The target is FlgN protein from Pricia antarctica, or possibly one domain of it. The binder is a nanobody, and its site is a largely helical surface with both greasy and charged side chains.

Target sequence: METLTQRPPVIREIDRNALVIRLERNQKDLLQLKSQLNSYRCEPKTHMLFEYIENLKNGMERLRISNLEIIGGLRQQRKAISDLIERAKLQLLKFNQLKEGVADYLARCMNH

Starting nanobody: EVQLVESGGGLVQAGGSLRLSCVASGIFISNYRMAWYRQPPGNERDWVATIYRDSTYYADSVKGRFTVSRDNAKNTLYLQMNSLEPEDTATYYCWDGLFDIWGQGTLVTVSS

Co-folded model of the target and the binder:
Amino acid sequence: METLTQRPPVIREIDRNALVIRLERNQKDLLQLKSQLNSYRCEPKTHMLFEYIENLKNGMERLRISNLEIIGGLRQQRKAISDLIERAKLQLLKFNQLKEGVADYLARCMNH
Amino acid sequence: EVQLVESGGGLVQAGGSLRLSCVASGIFISNYRMAWYRQPPGNERDWVATIYRDSTYYADSVKGRFTVSRDNAKNTLYLQMNSLEPEDTATYYCWDGLFDIWGQGTLVTVSS
């Protein structure tokens, strides 16, 4: 059996509303996260750090756009709702990893 | 741009060992969810192993024979494959959970 036990194995209809609430909170938190990266406190000093911060910024923008699409679809109960639920779960994982990426970037930049 | 490049595949006799590498660029892989998947000839892509922080997880079919690890200094993910069986024949792919990026794959052929 797969290691997909790391992701929630089951989401029910009532959990759909919880997913929307979490995605909406993440949407607001993305603005704060982007502001942290645009701060003058830690400009990238190496090519790798420059690529890293740019990739993180691009990832945040892609997540912001796809979150809006998924939230809209879940609220309107579009056809293929199970696909949207699975996509929402992935967005929550991606957001947590983006947060960890920003923290990792700041730690590397400040220690450099 | 985030890229993943797999290597280390080849032809090996049953019972043998191979070590696959996946070199990442554009990110630092130290804490991200990353995984190995494989696609046997003519079949769908199957999950093999996942690493997240200090935890590792394995499909039942490879547990005890395969070990996933990473070297943060080299920004490289590894899959050590021991006691290889003909059923392990597949193209092996590296996957990054932060950006949902796949490598191009490396072919492993296990002969009897």

All structures and outcomes here are predictions, untested by experiment. Numbering runs sequentially along each chain rather than following an antibody scheme. Mutations are always in the binder, and each mutant is built on and compared with the reference, the best design so far.

## Mutant 1

Problem: In CDR1, N31 only grazes target E100. What does N31→P do?

Solution: Predicted affinity increases, and this becomes the reference. Proline packs against target D104, and its ring probably steadies the loop.

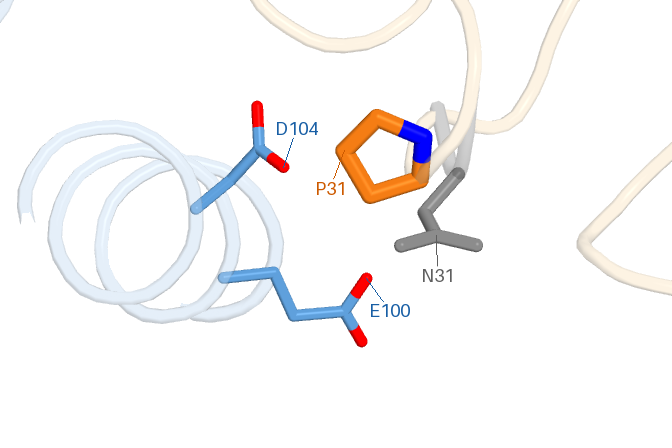
N31→P beside target E100 and D104, with the old side chain gray, the new one orange and target residues blue. In every panel, a dashed line is a polar contact in that particular model; only those that persist from model to model count as bonds in the text.

## Mutant 2

Problem: Binder S30 hydrogen-bonds to target R108, binder Y52 to target E100, and binder F99 lies against target N55, L56 and G59. How does S30→Y + Y52→I + F99→L fare?

Solution: It ranks worse. The binder shifts, both hydrogen bonds disappear, and the smaller leucine keeps only target N55. Any of these losses could contribute.

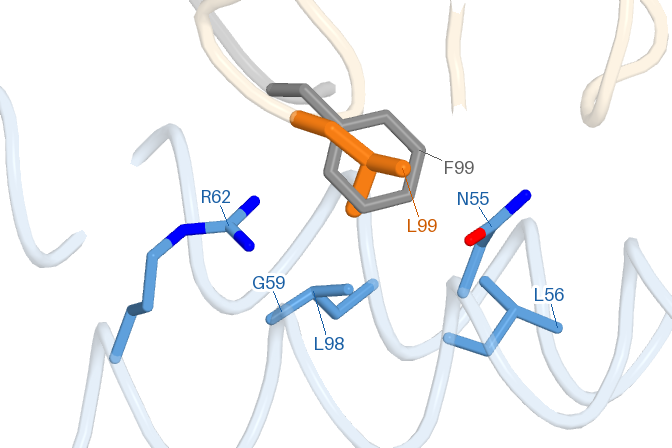
F99→L near target N55, L56 and G59.

## Mutant 3

Problem: Binder F28 nestles among target M48, L49, Y52 and R108, while CDR2's Y52 and R53 hold target E100. What follows from F28→V + Y52→H + R53→L?

Solution: Predicted affinity decreases sharply, and no reliable complex emerges. Shrinking the ring and removing R53's salt bridge plausibly weaken separate anchors at once.

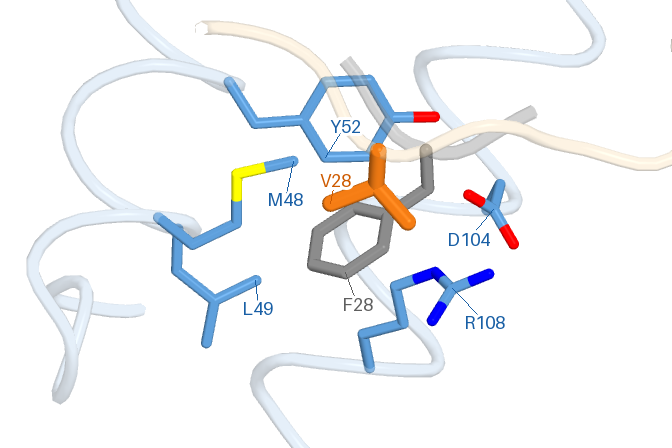
F28→V laid onto the reference pose, near target M48, Y52 and R108.

## Mutant 4

Problem: Binder G97, in CDR3, skims target K94 and Q97. With binder F28 at target M48 and binder Y52 at target E100, what about F28→W + Y52→L + G97→S?

Solution: It comes out far behind in the prediction. Tryptophan keeps phenylalanine's partners and serine adds little, but leucine cannot hydrogen-bond to target E100, a possible cause. Binder D100 also loses its salt bridge to target K94.

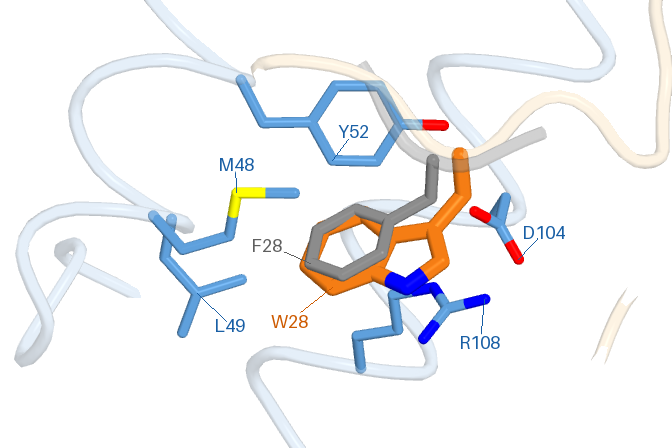
F28→W among target M48, L49, Y52 and R108.

## Mutant 5

Problem: Binder P31 rests on target D104, T50 has no steady partner, and W95 brushes target M1. How does P31→Y + T50→E + W95→N compare?

Solution: It ranks about level, so the reference stays. The binder shifts, tyrosine merely grazes target E100, and the other new residues make no lasting contact. Fresh packing of binder L98 on target K94 may offset the losses.

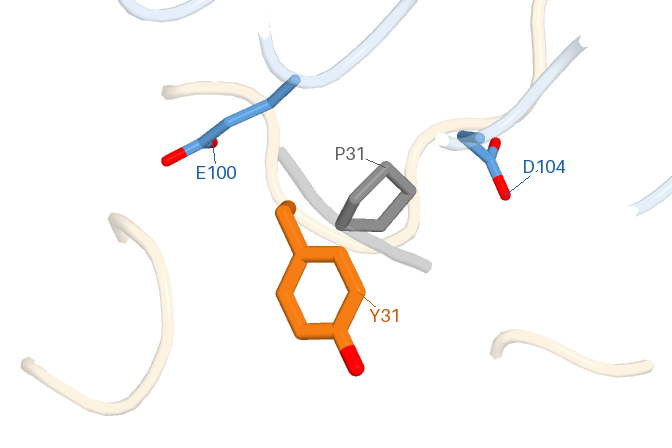
P31→Y beside target E100 and D104.

## Mutant 6

Problem: Binder F28 and S30 both meet target R108, and binder D100 pairs with target K94. What does F28→L + S30→Y + D100→E bring?

Solution: It is predicted to impair binding severely, leaving no trustworthy pose. Glutamate preserves the charge, so suspicion falls more on CDR1, which loses a flat ring and a small hydrogen-bonding side chain.

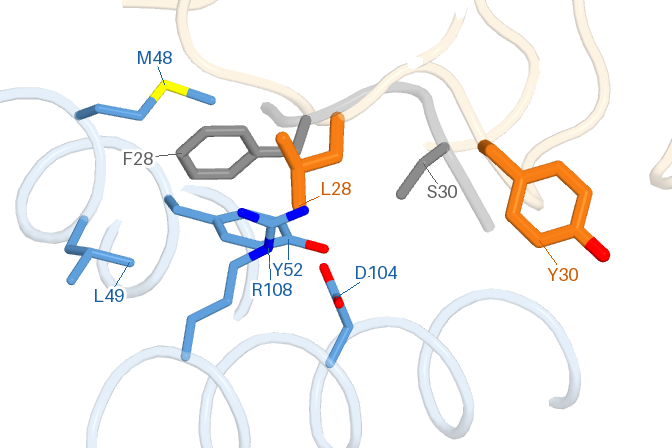
F28→L + S30→Y near target M48, Y52 and R108.

## Mutant 7

Problem: Binder Y32 touches target Y52 and G101, R33's backbone hydrogen-bonds to target Q97, and F99 covers target N55, L56 and G59. What happens with Y32→S + R33→P + F99→A?

Solution: This ranks far worse, with no dependable placement. Much hydrophobic surface is removed, and proline, lacking an amide hydrogen, may disrupt the backbone bond.

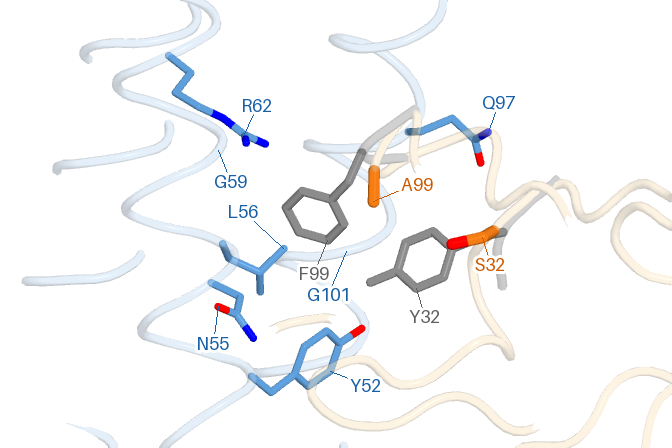
F99→A + Y32→S laid onto the reference pose, near target Y52, N55, L56 and G101.

## Mutant 8

Problem: Binder I27 and Y32 lean on target Y52, and binder R53 pairs with target E100. Where does I27→L + Y32→A + R53→F land?

Solution: Far behind in the prediction, without a convincing complex. Phenylalanine cannot form the salt bridge and alanine offers little packing, though their effects cannot be separated.

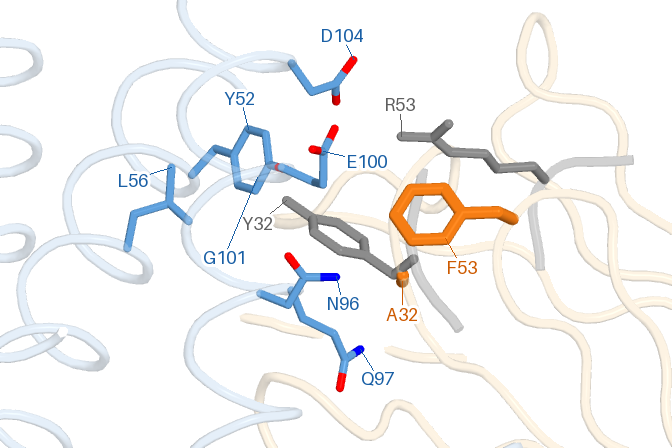
Y32→A + R53→F near target Y52, E100 and G101.

## Mutant 9

Problem: Binder G26's backbone bonds to target N55, binder Y52 bonds to target E100, and binder L98 contacts target Q97 and L98. What comes of G26→R + Y52→I + L98→I?

Solution: Predicted affinity decreases. Arginine keeps the backbone bond and adds a salt bridge to target E51, while I98 meets target Q97 and G101. However, the binder shifts, I52 has no steady partner, and binder Y32 leaves target Y52. These losses apparently outweigh the gain.

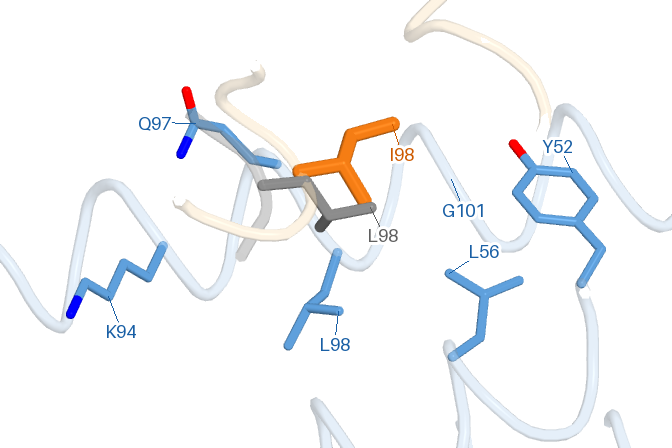
L98→I near target Q97, L98 and G101.

## Mutant 10

Problem: Binder P31 sits against target D104. What is the effect of P31→G alone?

Solution: The mutant ranks worse. Glycine hardly reaches target E100, the pose moves, and hydrogen bonds from binder R33 to target Q97 and binder Y52 to target E100 vanish. A more flexible loop probably positions its neighbours less well.

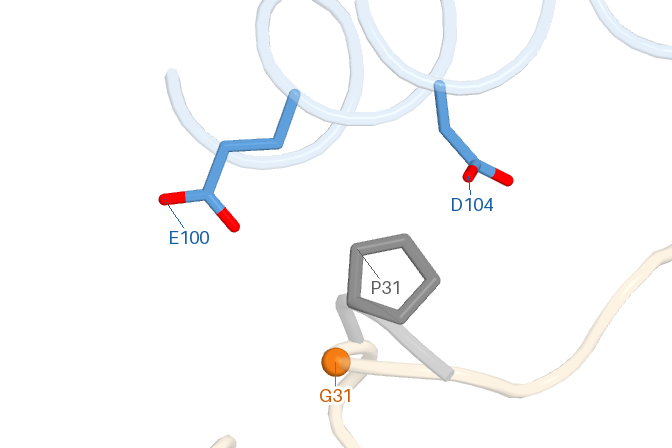
P31→G beside target E100 and D104.

## Mutant 11

Problem: Along CDR1, G26 bonds to target N55, F28 occupies the patch around target M48, and S30 bonds to target R108. How does G26→P + F28→R + S30→V do?

Solution: Predicted affinity decreases steeply, and the pose is uncertain. Arginine would put positive charge on a greasy patch beside target R108, while the other mutations may cost hydrogen bonds.

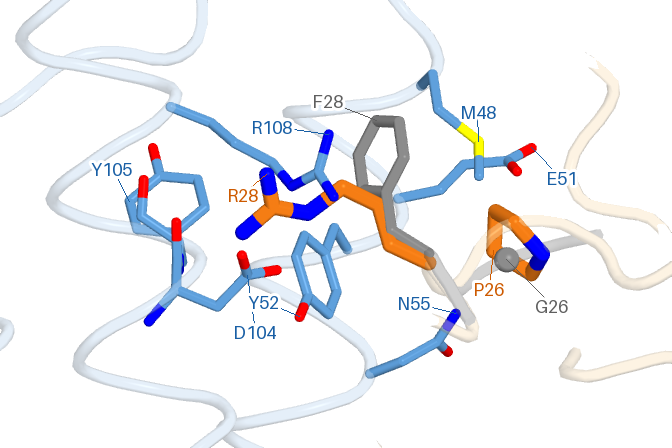
F28→R + G26→P laid onto the reference pose, near target M48, N55 and R108.

## Mutant 12

Problem: Binder R33 holds target Q97 through its backbone, Y57 has no steady partner, and G97 skims target K94 and Q97. What does R33→L + Y57→T + G97→E do?

Solution: It is predicted to improve binding greatly and becomes the reference. Glutamate packs on target K94 and hydrogen-bonds to target Q97, leucine retains the backbone bond, and threonine stays uninvolved. Binder P31 gains target E100 and G101, although binder D100 loses its salt bridge. Glutamate's reach is a plausible explanation, but it is not tested alone.

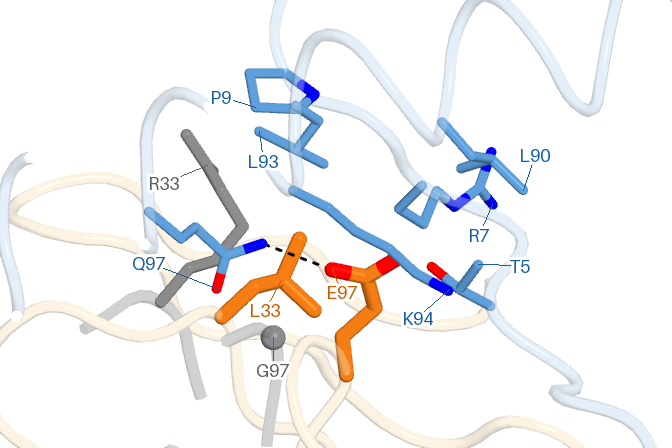
G97→E + R33→L near target L93, K94 and Q97.

## Mutant 13

Problem: Binder G26 bonds to target N55, binder Y32 contacts target Y52, Q97 and G101, and binder Y52 now rests on target L93 and Q97. What about G26→A + Y32→E + Y52→R?

Solution: It ranks much worse, and no credible pose is found. Charged side chains may be poorly suited to these packing positions, especially glutamate near the target's acidic E100.

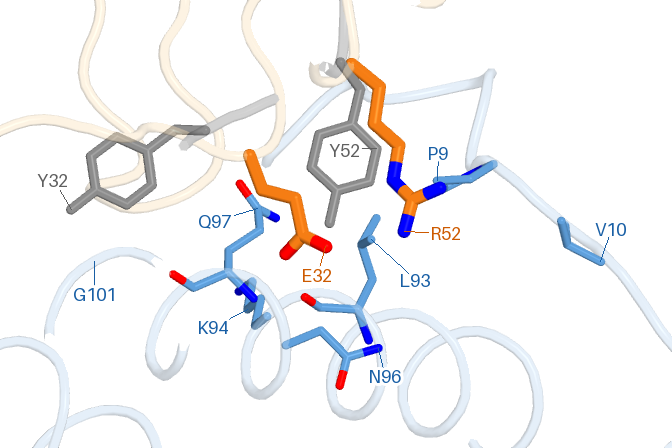
Y32→E + Y52→R laid onto the reference pose, near target L93, Q97 and G101.

## Mutant 14

Problem: Binder F28 and Y32 both press on target Y52, while binder T50 has no lasting contact. How does F28→V + Y32→L + T50→S turn out?

Solution: The prediction puts it far behind, with no reliable docking. Valine may be too short for the patch spanning target M48 and R108, but blame cannot be assigned to one mutation.

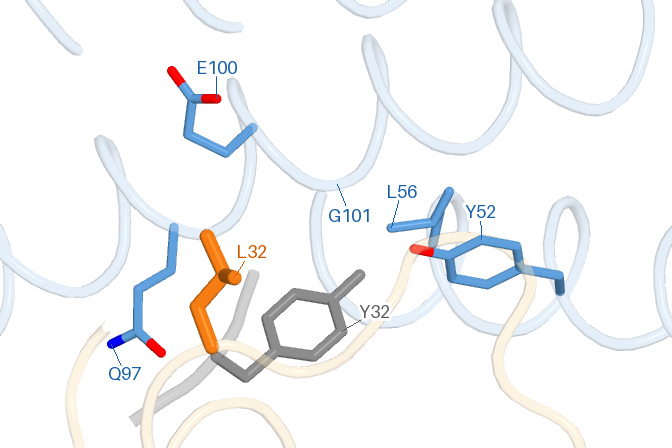
Y32→L laid onto the reference pose, near target Y52, Q97 and G101.

## Mutant 15

Problem: Binder R53 forms a salt bridge with target E100. What does R53→K change?

Solution: Predicted affinity is essentially unchanged, and the reference stays. Lysine makes the same bridge, suggesting that charge matters more here than shape.

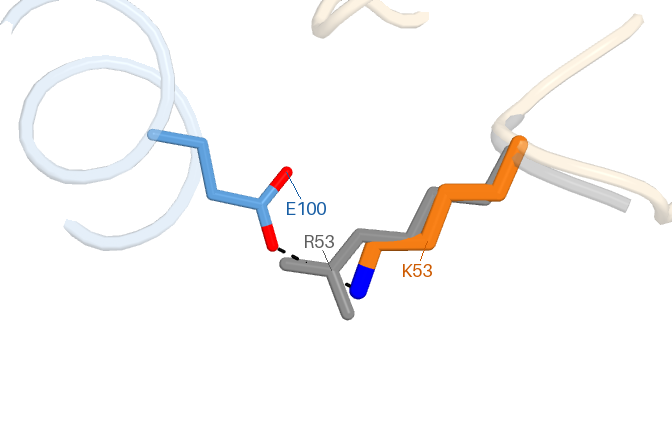
R53→K beside target E100.

## Mutant 16

Problem: Binder Y32 contacts target Y52, Q97 and G101, L33's backbone bonds to target Q97, and D54 has no steady partner. What results from Y32→L + L33→R + D54→G?

Solution: It comes out ahead in the prediction and becomes the reference. Leucine only brushes target Q97, the restored arginine keeps the backbone bond, and glycine has no steady contact. Binder E97 trades packing on target K94 for target L90. The contacts do not explain the gain, but Y32→L alone seems unlikely to account for mutant 14's result.

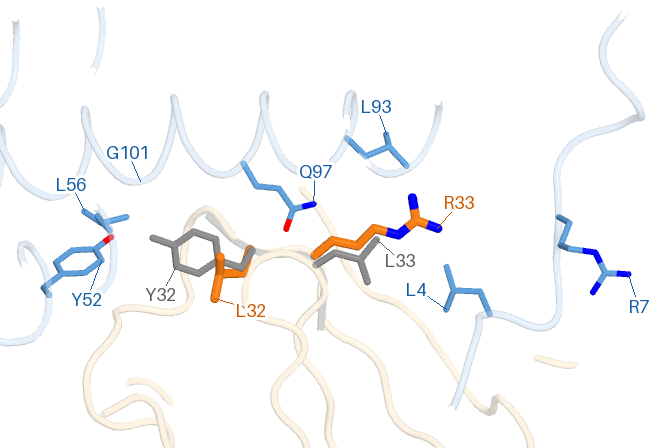
Y32→L + L33→R near target Y52, Q97 and G101.

## What this target wants

Mutant 16 is the best design, ranking far better than the start with a confidently predicted interface. It carries N31→P + Y32→L + D54→G + Y57→T + G97→E.

Final nanobody: EVQLVESGGGLVQAGGSLRLSCVASGIFISPLRMAWYRQPPGNERDWVATIYRGSTTYADSVKGRFTVSRDNAKNTLYLQMNSLEPEDTATYYCWDELFDIWGQGTLVTVSS

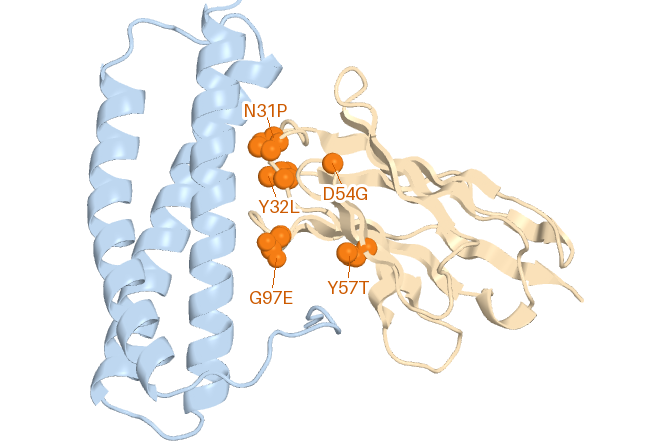
The final complex, with the target pale blue, the binder pale orange and side chains that differ from the start as orange spheres.

In CDR1, the predictions favor F28 against target M48, Y52 and R108, I27 on target Y52, and a rigid P31 over target E100 and G101. Binder positions 26 and 33 bond to target N55 and Q97 through their backbones, and position 33 accepts arginine or leucine.

In CDR2, they favor tyrosine at 52 and a positive charge at 53, both engaging target E100. In CDR3, the preferred arrangement has E97 hydrogen-bonding to target Q97, hydrophobic L98 on target K94, Q97 and L98, and F99 on target N55.

The predictions discourage glycine at binder position 31. Every mutant that replaces binder F28 or Y52, removes the charge at 53, or puts a tiny or acidic residue at 32 also ranks worse, though those mutations always come with others.